Antibody Fv substitutions against a halobacterial KTSC domain-containing protein

The binder covers a surface built mostly from loops, bordered by helix and strand, where acidic side chains lie alongside tyrosines, an arginine and a glycine. This surface belongs to a KTSC domain-containing protein from Halobacteria, possibly shown here as a single domain. Every structure and binding outcome below comes from computation, with no experimental measurement behind it.

Target sequence: MLASVTRTRTPVDSTSLASVGYDPEEETLEIEFHSGGVYRYADVPQSVYQELLSARSHGSYFHENIRGAYDYRRVR

Starting Fv: VH: QVQLVQSGAEVKKPGASVKVSCKAFGYTFTNGMMHWVRQAPGQGLEWVGWILPDEGYTRYAQKFQGRVTMTRDTSISTAYMELSRLRSDDTAVYYCARSREGHVGRMDSWGQGTMVTVSS VL: DIQMTQSPSSVSASVGDRVTIACQASQYIRKNLNWYQQRPGKAPQLLIYKASNLQSGVPSRFSGSGSGTDFTLTINSLQPEDFATYYCQQTFGFLLTFGGGTKLEIK

Here is the predicted structure of the unmutated complex.
Amino acid sequence: MLASVTRTRTPVDSTSLASVGYDPEEETLEIEFHSGGVYRYADVPQSVYQELLSARSHGSYFHENIRGAYDYRRVR
Amino acid sequence: QVQLVQSGAEVKKPGASVKVSCKAFGYTFTNGMMHWVRQAPGQGLEWVGWILPDEGYTRYAQKFQGRVTMTRDTSISTAYMELSRLRSDDTAVYYCARSREGHVGRMDSWGQGTMVTVSS
Amino acid sequence: DIQMTQSPSSVSASVGDRVTIACQASQYIRKNLNWYQQRPGKAPQLLIYKASNLQSGVPSRFSGSGSGTDFTLTINSLQPEDFATYYCQQTFGFLLTFGGGTKLEIK
Repeated sequence: MLASVTRTRTPVDSTSLASVGYDPEEETLEIEFHSGGVYRYADVPQSVYQELLSARSHGSYFHENIRGAYDYRRVR
Repeated sequence: QVQLVQSGAEVKKPGASVKVSCKAFGYTFTNGMMHWVRQAPGQGLEWVGWILPDEGYTRYAQKFQGRVTMTRDTSISTAYMELSRLRSDDTAVYYCARSREGHVGRMDSWGQGTMVTVSS
Repeated sequence: DIQMTQSPSSVSASVGDRVTIACQASQYIRKNLNWYQQRPGKAPQLLIYKASNLQSGVPSRFSGSGSGTDFTLTINSLQPEDFATYYCQQTFGFLLTFGGGTKLEIK
């Protein structure tokens, strides 16, 4: 029996990102934006997630290192 | 139907700059990514970089960092690639190629290519 | 950087043949691998994305497989229009890279 993994997002202090979540088993990053959309990013290394969390500007890090590097889809 | 139409062939001397344009038709230009890929005569494909047309963020291949600038004009749905300090080994066909939003690196529509010849 | 190695660099085959082209990544890329076809004098065209998905409009004689570091493109029952150069391309990192290409020629 495969255990269900519940993904949770943690609020972040950012003008564009509202919350960020990560599933290390699936290597999936999930971002909620203040504009209201929720997006899921595929094949994101855990180190990228950790760097996003520790970045001085979450929004700048996202645009420079995530948005153009990983496939994504809107999930909400 | 998606179409990317590039500017015409260019002949340049070493040390000059070139700016190639790519006009997009048939989709919302600000959705997705625009890539630039080059191909020297008889050689393979080499990725130069991408631009996100909505906000203008760019990422360049390391070998072009400092010599390439990618820009766009969203009012005319046109992307640009400028390559400076040209060398003879920059002689190539330069393609623009589009990826749909969320399909990073999946270049599903290509321009016809622009031949840039660098000769003394 | 993720290096992509294609083999063979060229292959001669006849109409009706089955051809397999290999692509190897220098590190694990899951299924983040695309294939492109380039006919002489033309821009490349996307054939396969995410290792095994056929792009819309691509004939079913094309197929892709693989995961991790080893990938293949298979063309069943070659047609005259299939004589072209084929490129693999990784999409796993910030820097996109292409394989060196495989030229498929008429025997």

Binder residues carry H: for the heavy chain or L: for the light chain, and residues without a prefix are the target's. Numbering runs sequentially along each chain and follows no antibody scheme. Each trial makes a substitution in the incumbent, the best design so far.

Trial 1. Q: Consider H:V104R. Does it raise, lower or preserve binding? A: It is predicted to lower it. In CDR-H3, H:Val104 rests against the loop of Gly68, Ala69 and Tyr70, while its backbone hydrogen-bonds to Asp71. The arginine variant cannot be placed reliably, perhaps because a long, charged side chain fits poorly against this loop.

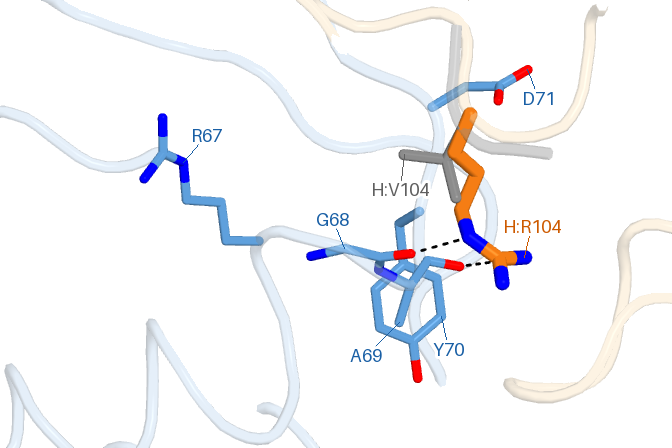
H:V104R is shown with the old side chain in gray, the new one in orange and target residues Arg67 through Asp71 in blue. The close-ups each come from a single predicted structure, whose polar contacts are dashed; the description keeps to bonds found in a majority of the models.

Trial 2. Q: If the H:V104S variant were built, would it beat the incumbent? A: Probably not; it is expected to fall short. Serine also leaves the binding geometry uncertain. Since small and large polar replacements both lose, valine's compact, nonpolar contact with the loop seems to matter.

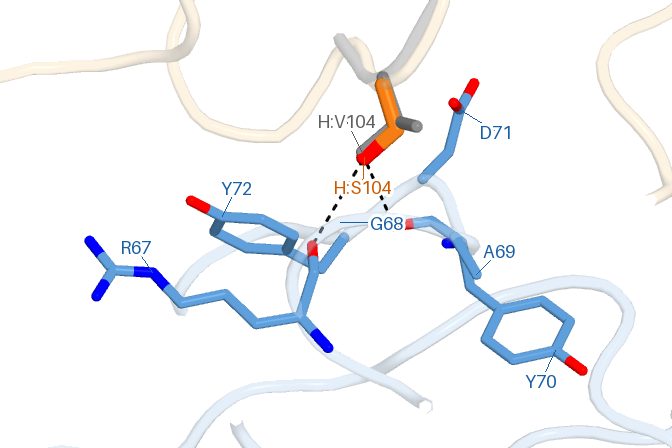
H:V104S is shown beside target residues Arg67 through Tyr72.

Trial 3. Q: H:L52F: keep or toss? A: Keep; predicted binding improves greatly, and this becomes the incumbent. In CDR-H2, leucine touches Arg67, whereas phenylalanine covers Gly68 too. A flat ring plausibly suits the backbone that glycine leaves exposed. Elsewhere, H:Val104 gains contact with Tyr72, while H:Met33 leaves Gly68 and L:Asn32 loses its hydrogen bond to Asp43.

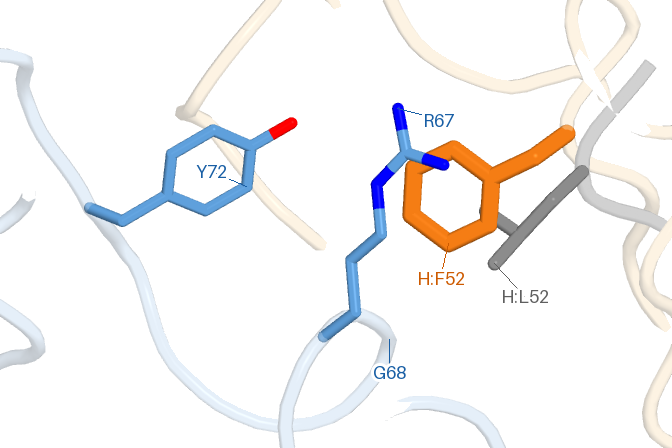
H:L52F is shown with Arg67, Gly68 and Tyr72.

Trial 4. Q: How would H:G102V change engagement with the target? A: It sharply weakens modelled engagement. H:Gly102 in CDR-H3 forms a backbone-to-backbone hydrogen bond with Tyr72, a strand residue. With valine, no dependable complex emerges. Its branched side chain may obstruct that close approach or disfavor the loop shape that glycine allows.

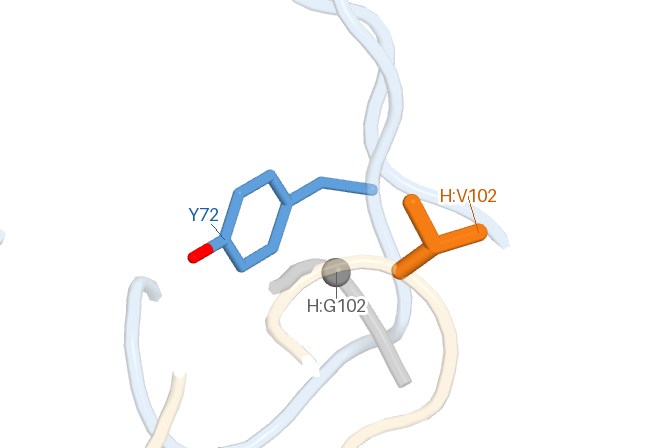
H:G102V is laid onto the earlier design's pose beside Tyr72.

Trial 5. Q: Which bin does H:E101T belong in: stronger binder, weaker binder or no change? A: Weaker binder, by prediction. H:Glu101 in CDR-H3 both lies against Tyr72 and hydrogen-bonds to it. Threonine keeps the packing but loses the bond, probably because its hydroxyl cannot reach as far as glutamate's carboxylate.

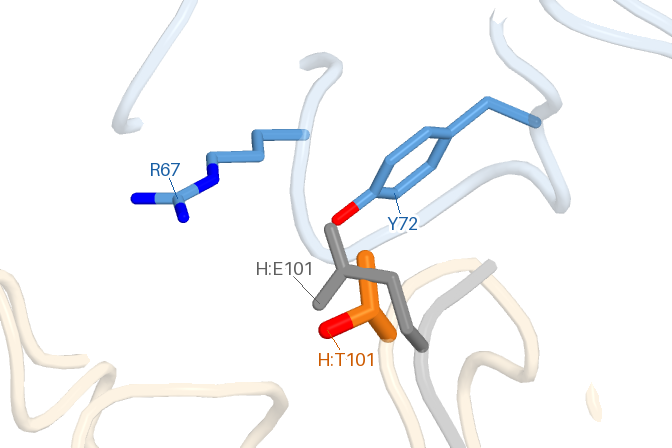
H:E101T is shown with Arg67 and Tyr72.

Trial 6. Q: Consider H:F52E. Does binding rise, fall or hold? A: It is predicted to fall steeply. The ring covering Arg67 and Gly68 is gone, and the variant has no trustworthy placement. A negative charge near arginine might look attractive, but this position appears to need a broad packing surface.

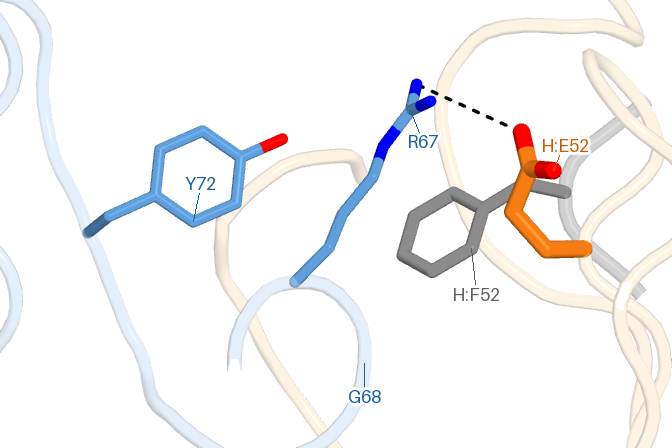
H:F52E is shown with Arg67, Gly68 and Tyr72.

Trial 7. Q: Would H:R59Y, once built, outbind the incumbent? A: Probably not; its computed binding is weaker. H:Arg59 in CDR-H2 hydrogen-bonds to the backbone of Glu64, a helix residue that tyrosine only grazes. Arginine's flexible reach likely positions a donor where a rigid ring cannot.

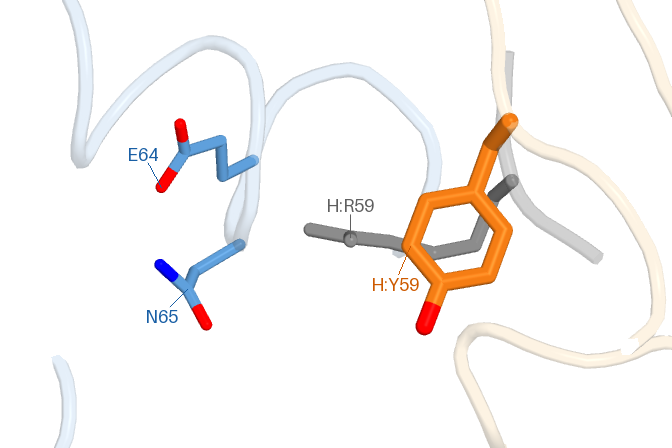
H:R59Y is shown with Glu64 and Asn65.

Trial 8. Q: H:E101W: keep or toss? A: Toss; predicted binding is much worse. Glutamate's hydrogen bond and packing with Tyr72 give way to an unresolved interface. Tryptophan offers more surface, but it lacks the carboxylate and may be too bulky here.

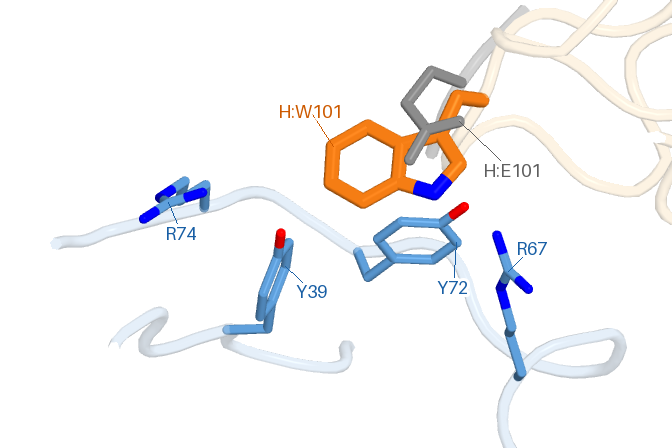
H:E101W is laid onto the earlier design's pose near Tyr39, Arg67, Tyr72 and Arg74.

Trial 9. Q: What would H:F52V do to engagement? A: It is expected to weaken it greatly. No convincing arrangement replaces phenylalanine's contact with Arg67 and Gly68. Valine and the original leucine are both nonpolar, so hydrophobicity alone seems insufficient without the ring's size and shape.

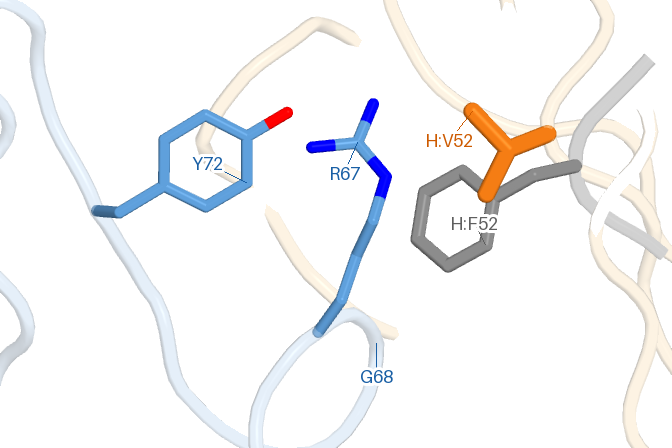
H:F52V is shown with Arg67, Gly68 and Tyr72.

Trial 10. Q: Does H:E101L sort as stronger, weaker or unchanged? A: Far weaker in the model, with no reliable bound structure. Leucine is close to glutamate in size, but its side chain cannot hydrogen-bond to Tyr72. Taken with threonine and tryptophan, this suggests a need for a hydrogen-bond acceptor with enough reach.

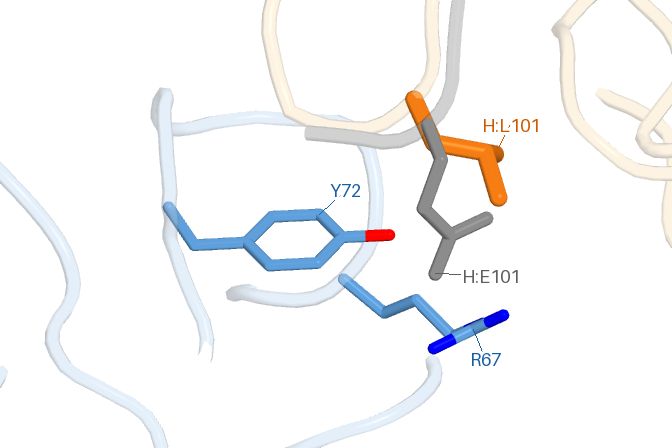
H:E101L is shown with Arg67 and Tyr72.

Trial 11. Q: Consider H:G102N. Does it raise, lower or preserve binding? A: It lowers predicted binding severely. Where glycine pairs with the Tyr72 backbone, asparagine leaves the contacts undetermined. A polar side chain thus fares badly just as valine does, hinting that glycine's small size or flexibility is what counts.

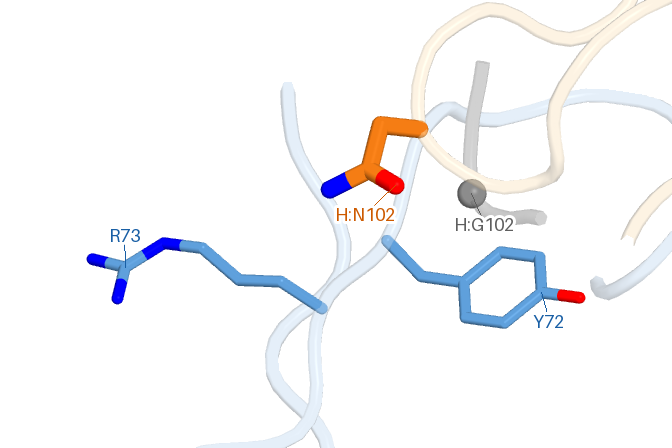
H:G102N is shown with Tyr72 and Arg73.

Trial 12. Q: Assuming L:F94G were built, would it beat the incumbent? A: Most likely, yes; predicted binding improves, and the substitution is carried forward with H:L52F. In CDR-L3, phenylalanine leans on Ala69, while glycine only brushes Gly68 and Ala69. The hydrogen bond from L:Asn32 to Asp43 returns. Reduced contact does not itself explain a gain, though removing the ring may let the light chain settle more comfortably.

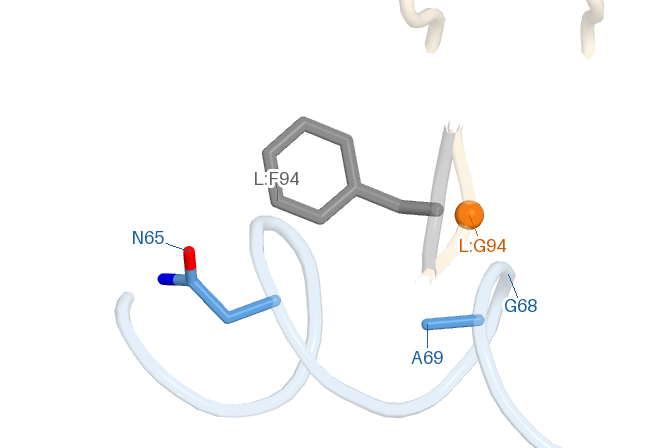
L:F94G is shown with Asn65, Gly68 and Ala69.

Trial 13. Q: H:G102R: keep or toss? A: Toss; computed binding worsens. Arginine retains the backbone pairing with Tyr72 and adds packing there, but glycine's additional backbone hydrogen bond to that residue disappears. H:Glu55 gains a hydrogen bond to His63, and H:Glu101 gains packing and a salt bridge with Arg67. These additions do not rescue the variant, possibly because a side chain here strains the loop.

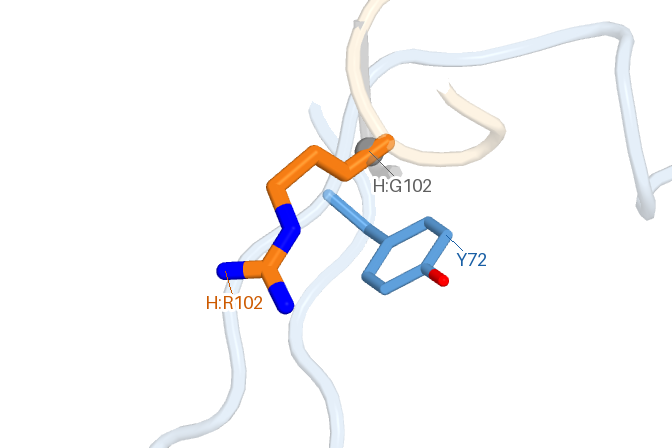
H:G102R is shown beside Tyr72.

Trial 14. Q: How would L:F92N change engagement? A: Predicted engagement is about the same, so the incumbent stays. L:Phe92 in CDR-L3 sits against Asp43 and Pro45, whereas asparagine finds no lasting partner. The bond from L:Asn32 to Asp43 also disappears, which suggests that these contacts are not decisive.

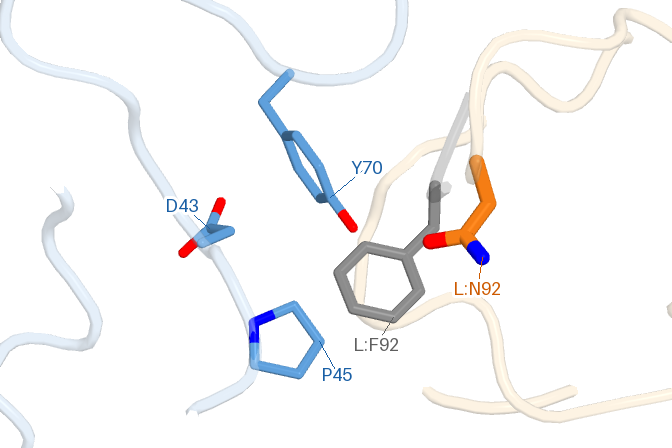
L:F92N is shown with Asp43, Pro45 and Tyr70.

Trial 15. Q: Where does H:H103R fall: stronger binder, weaker binder or no change? A: No appreciable change is predicted, and histidine stays. This CDR-H3 residue skims Asp71, and arginine similarly skims Asp71 and Tyr72, forming no salt bridge despite its charge. Elsewhere, H:Glu55 gains a hydrogen bond to His63 while L:Asn32 loses its bond to Asp43.

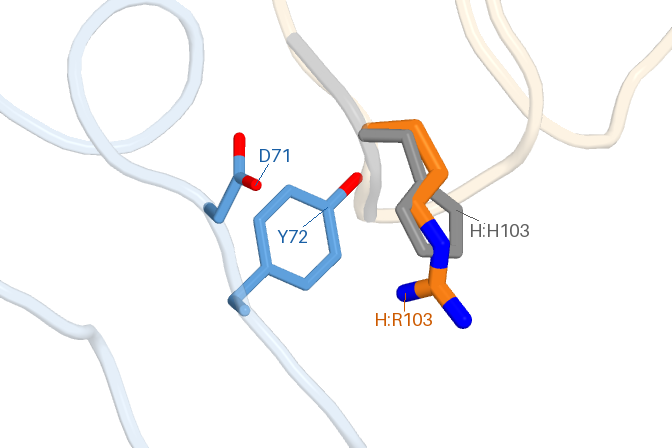
H:H103R is shown with Asp71 and Tyr72.

Trial 16. Q: Consider L:R30Y. Does it raise, lower or preserve binding? A: It raises predicted binding and is kept. L:Arg30 in CDR-L1 forms salt bridges with Glu27 and Asp43 and presses against the latter. Tyrosine hydrogen-bonds to Glu27 and lies against both, while L:Phe92 gains contact with Tyr70. Exposed salt bridges compete with water, so a ring with a polar tip may be worth more here than complementary charge.

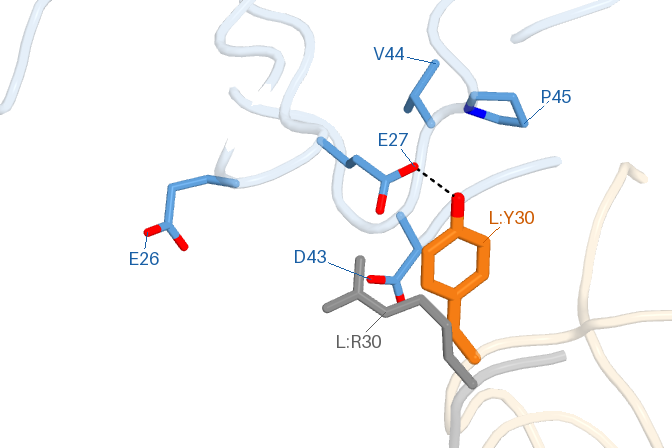
L:R30Y is shown with Glu26, Glu27, Asp43, Val44 and Pro45.

The best design overall combines H:L52F, L:F94G and L:R30Y. It is predicted to bind far better than the starting Fv, and its interface is modelled with confidence.

Final Fv: VH: QVQLVQSGAEVKKPGASVKVSCKAFGYTFTNGMMHWVRQAPGQGLEWVGWIFPDEGYTRYAQKFQGRVTMTRDTSISTAYMELSRLRSDDTAVYYCARSREGHVGRMDSWGQGTMVTVSS VL: DIQMTQSPSSVSASVGDRVTIACQASQYIYKNLNWYQQRPGKAPQLLIYKASNLQSGVPSRFSGSGSGTDFTLTINSLQPEDFATYYCQQTFGGLLTFGGGTKLEIK

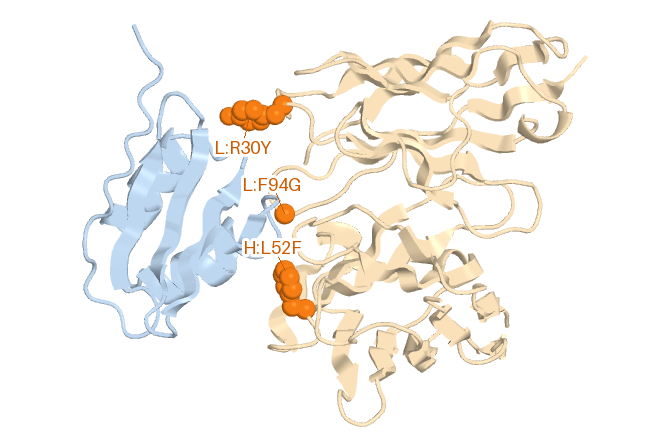
The whole final complex shows the target in pale blue and the binder in pale orange, with orange spheres marking the side chains changed by H:L52F, L:F94G and L:R30Y.

The predictions favor a binder that closely follows the target from Arg67 to Tyr72. That means an aromatic ring at H:52 over Arg67 and Gly68, glutamate at H:101 to hydrogen-bond with Tyr72, glycine at H:102 for backbone pairing, and compact, nonpolar valine at H:104. Around this core, H:Asp54 and H:Glu55 pair with Arg67, and L:Lys50 pairs with Asp43 and Asp71, though no trial tests them. Arginine is preferred to tyrosine at H:59, even though its hydrogen bond is absent from the final model.

On the light chain, the predictions favor tyrosine over arginine at L:30 and glycine over phenylalanine at L:94. Positions L:92 and H:103 tolerate the replacements tried. The changes to avoid are smaller or acidic residues at H:52, loss of the carboxylate at H:101, a side chain at H:102 and polar residues at H:104. On this surface, an opposite charge nearby is not enough to make a substitution favorable.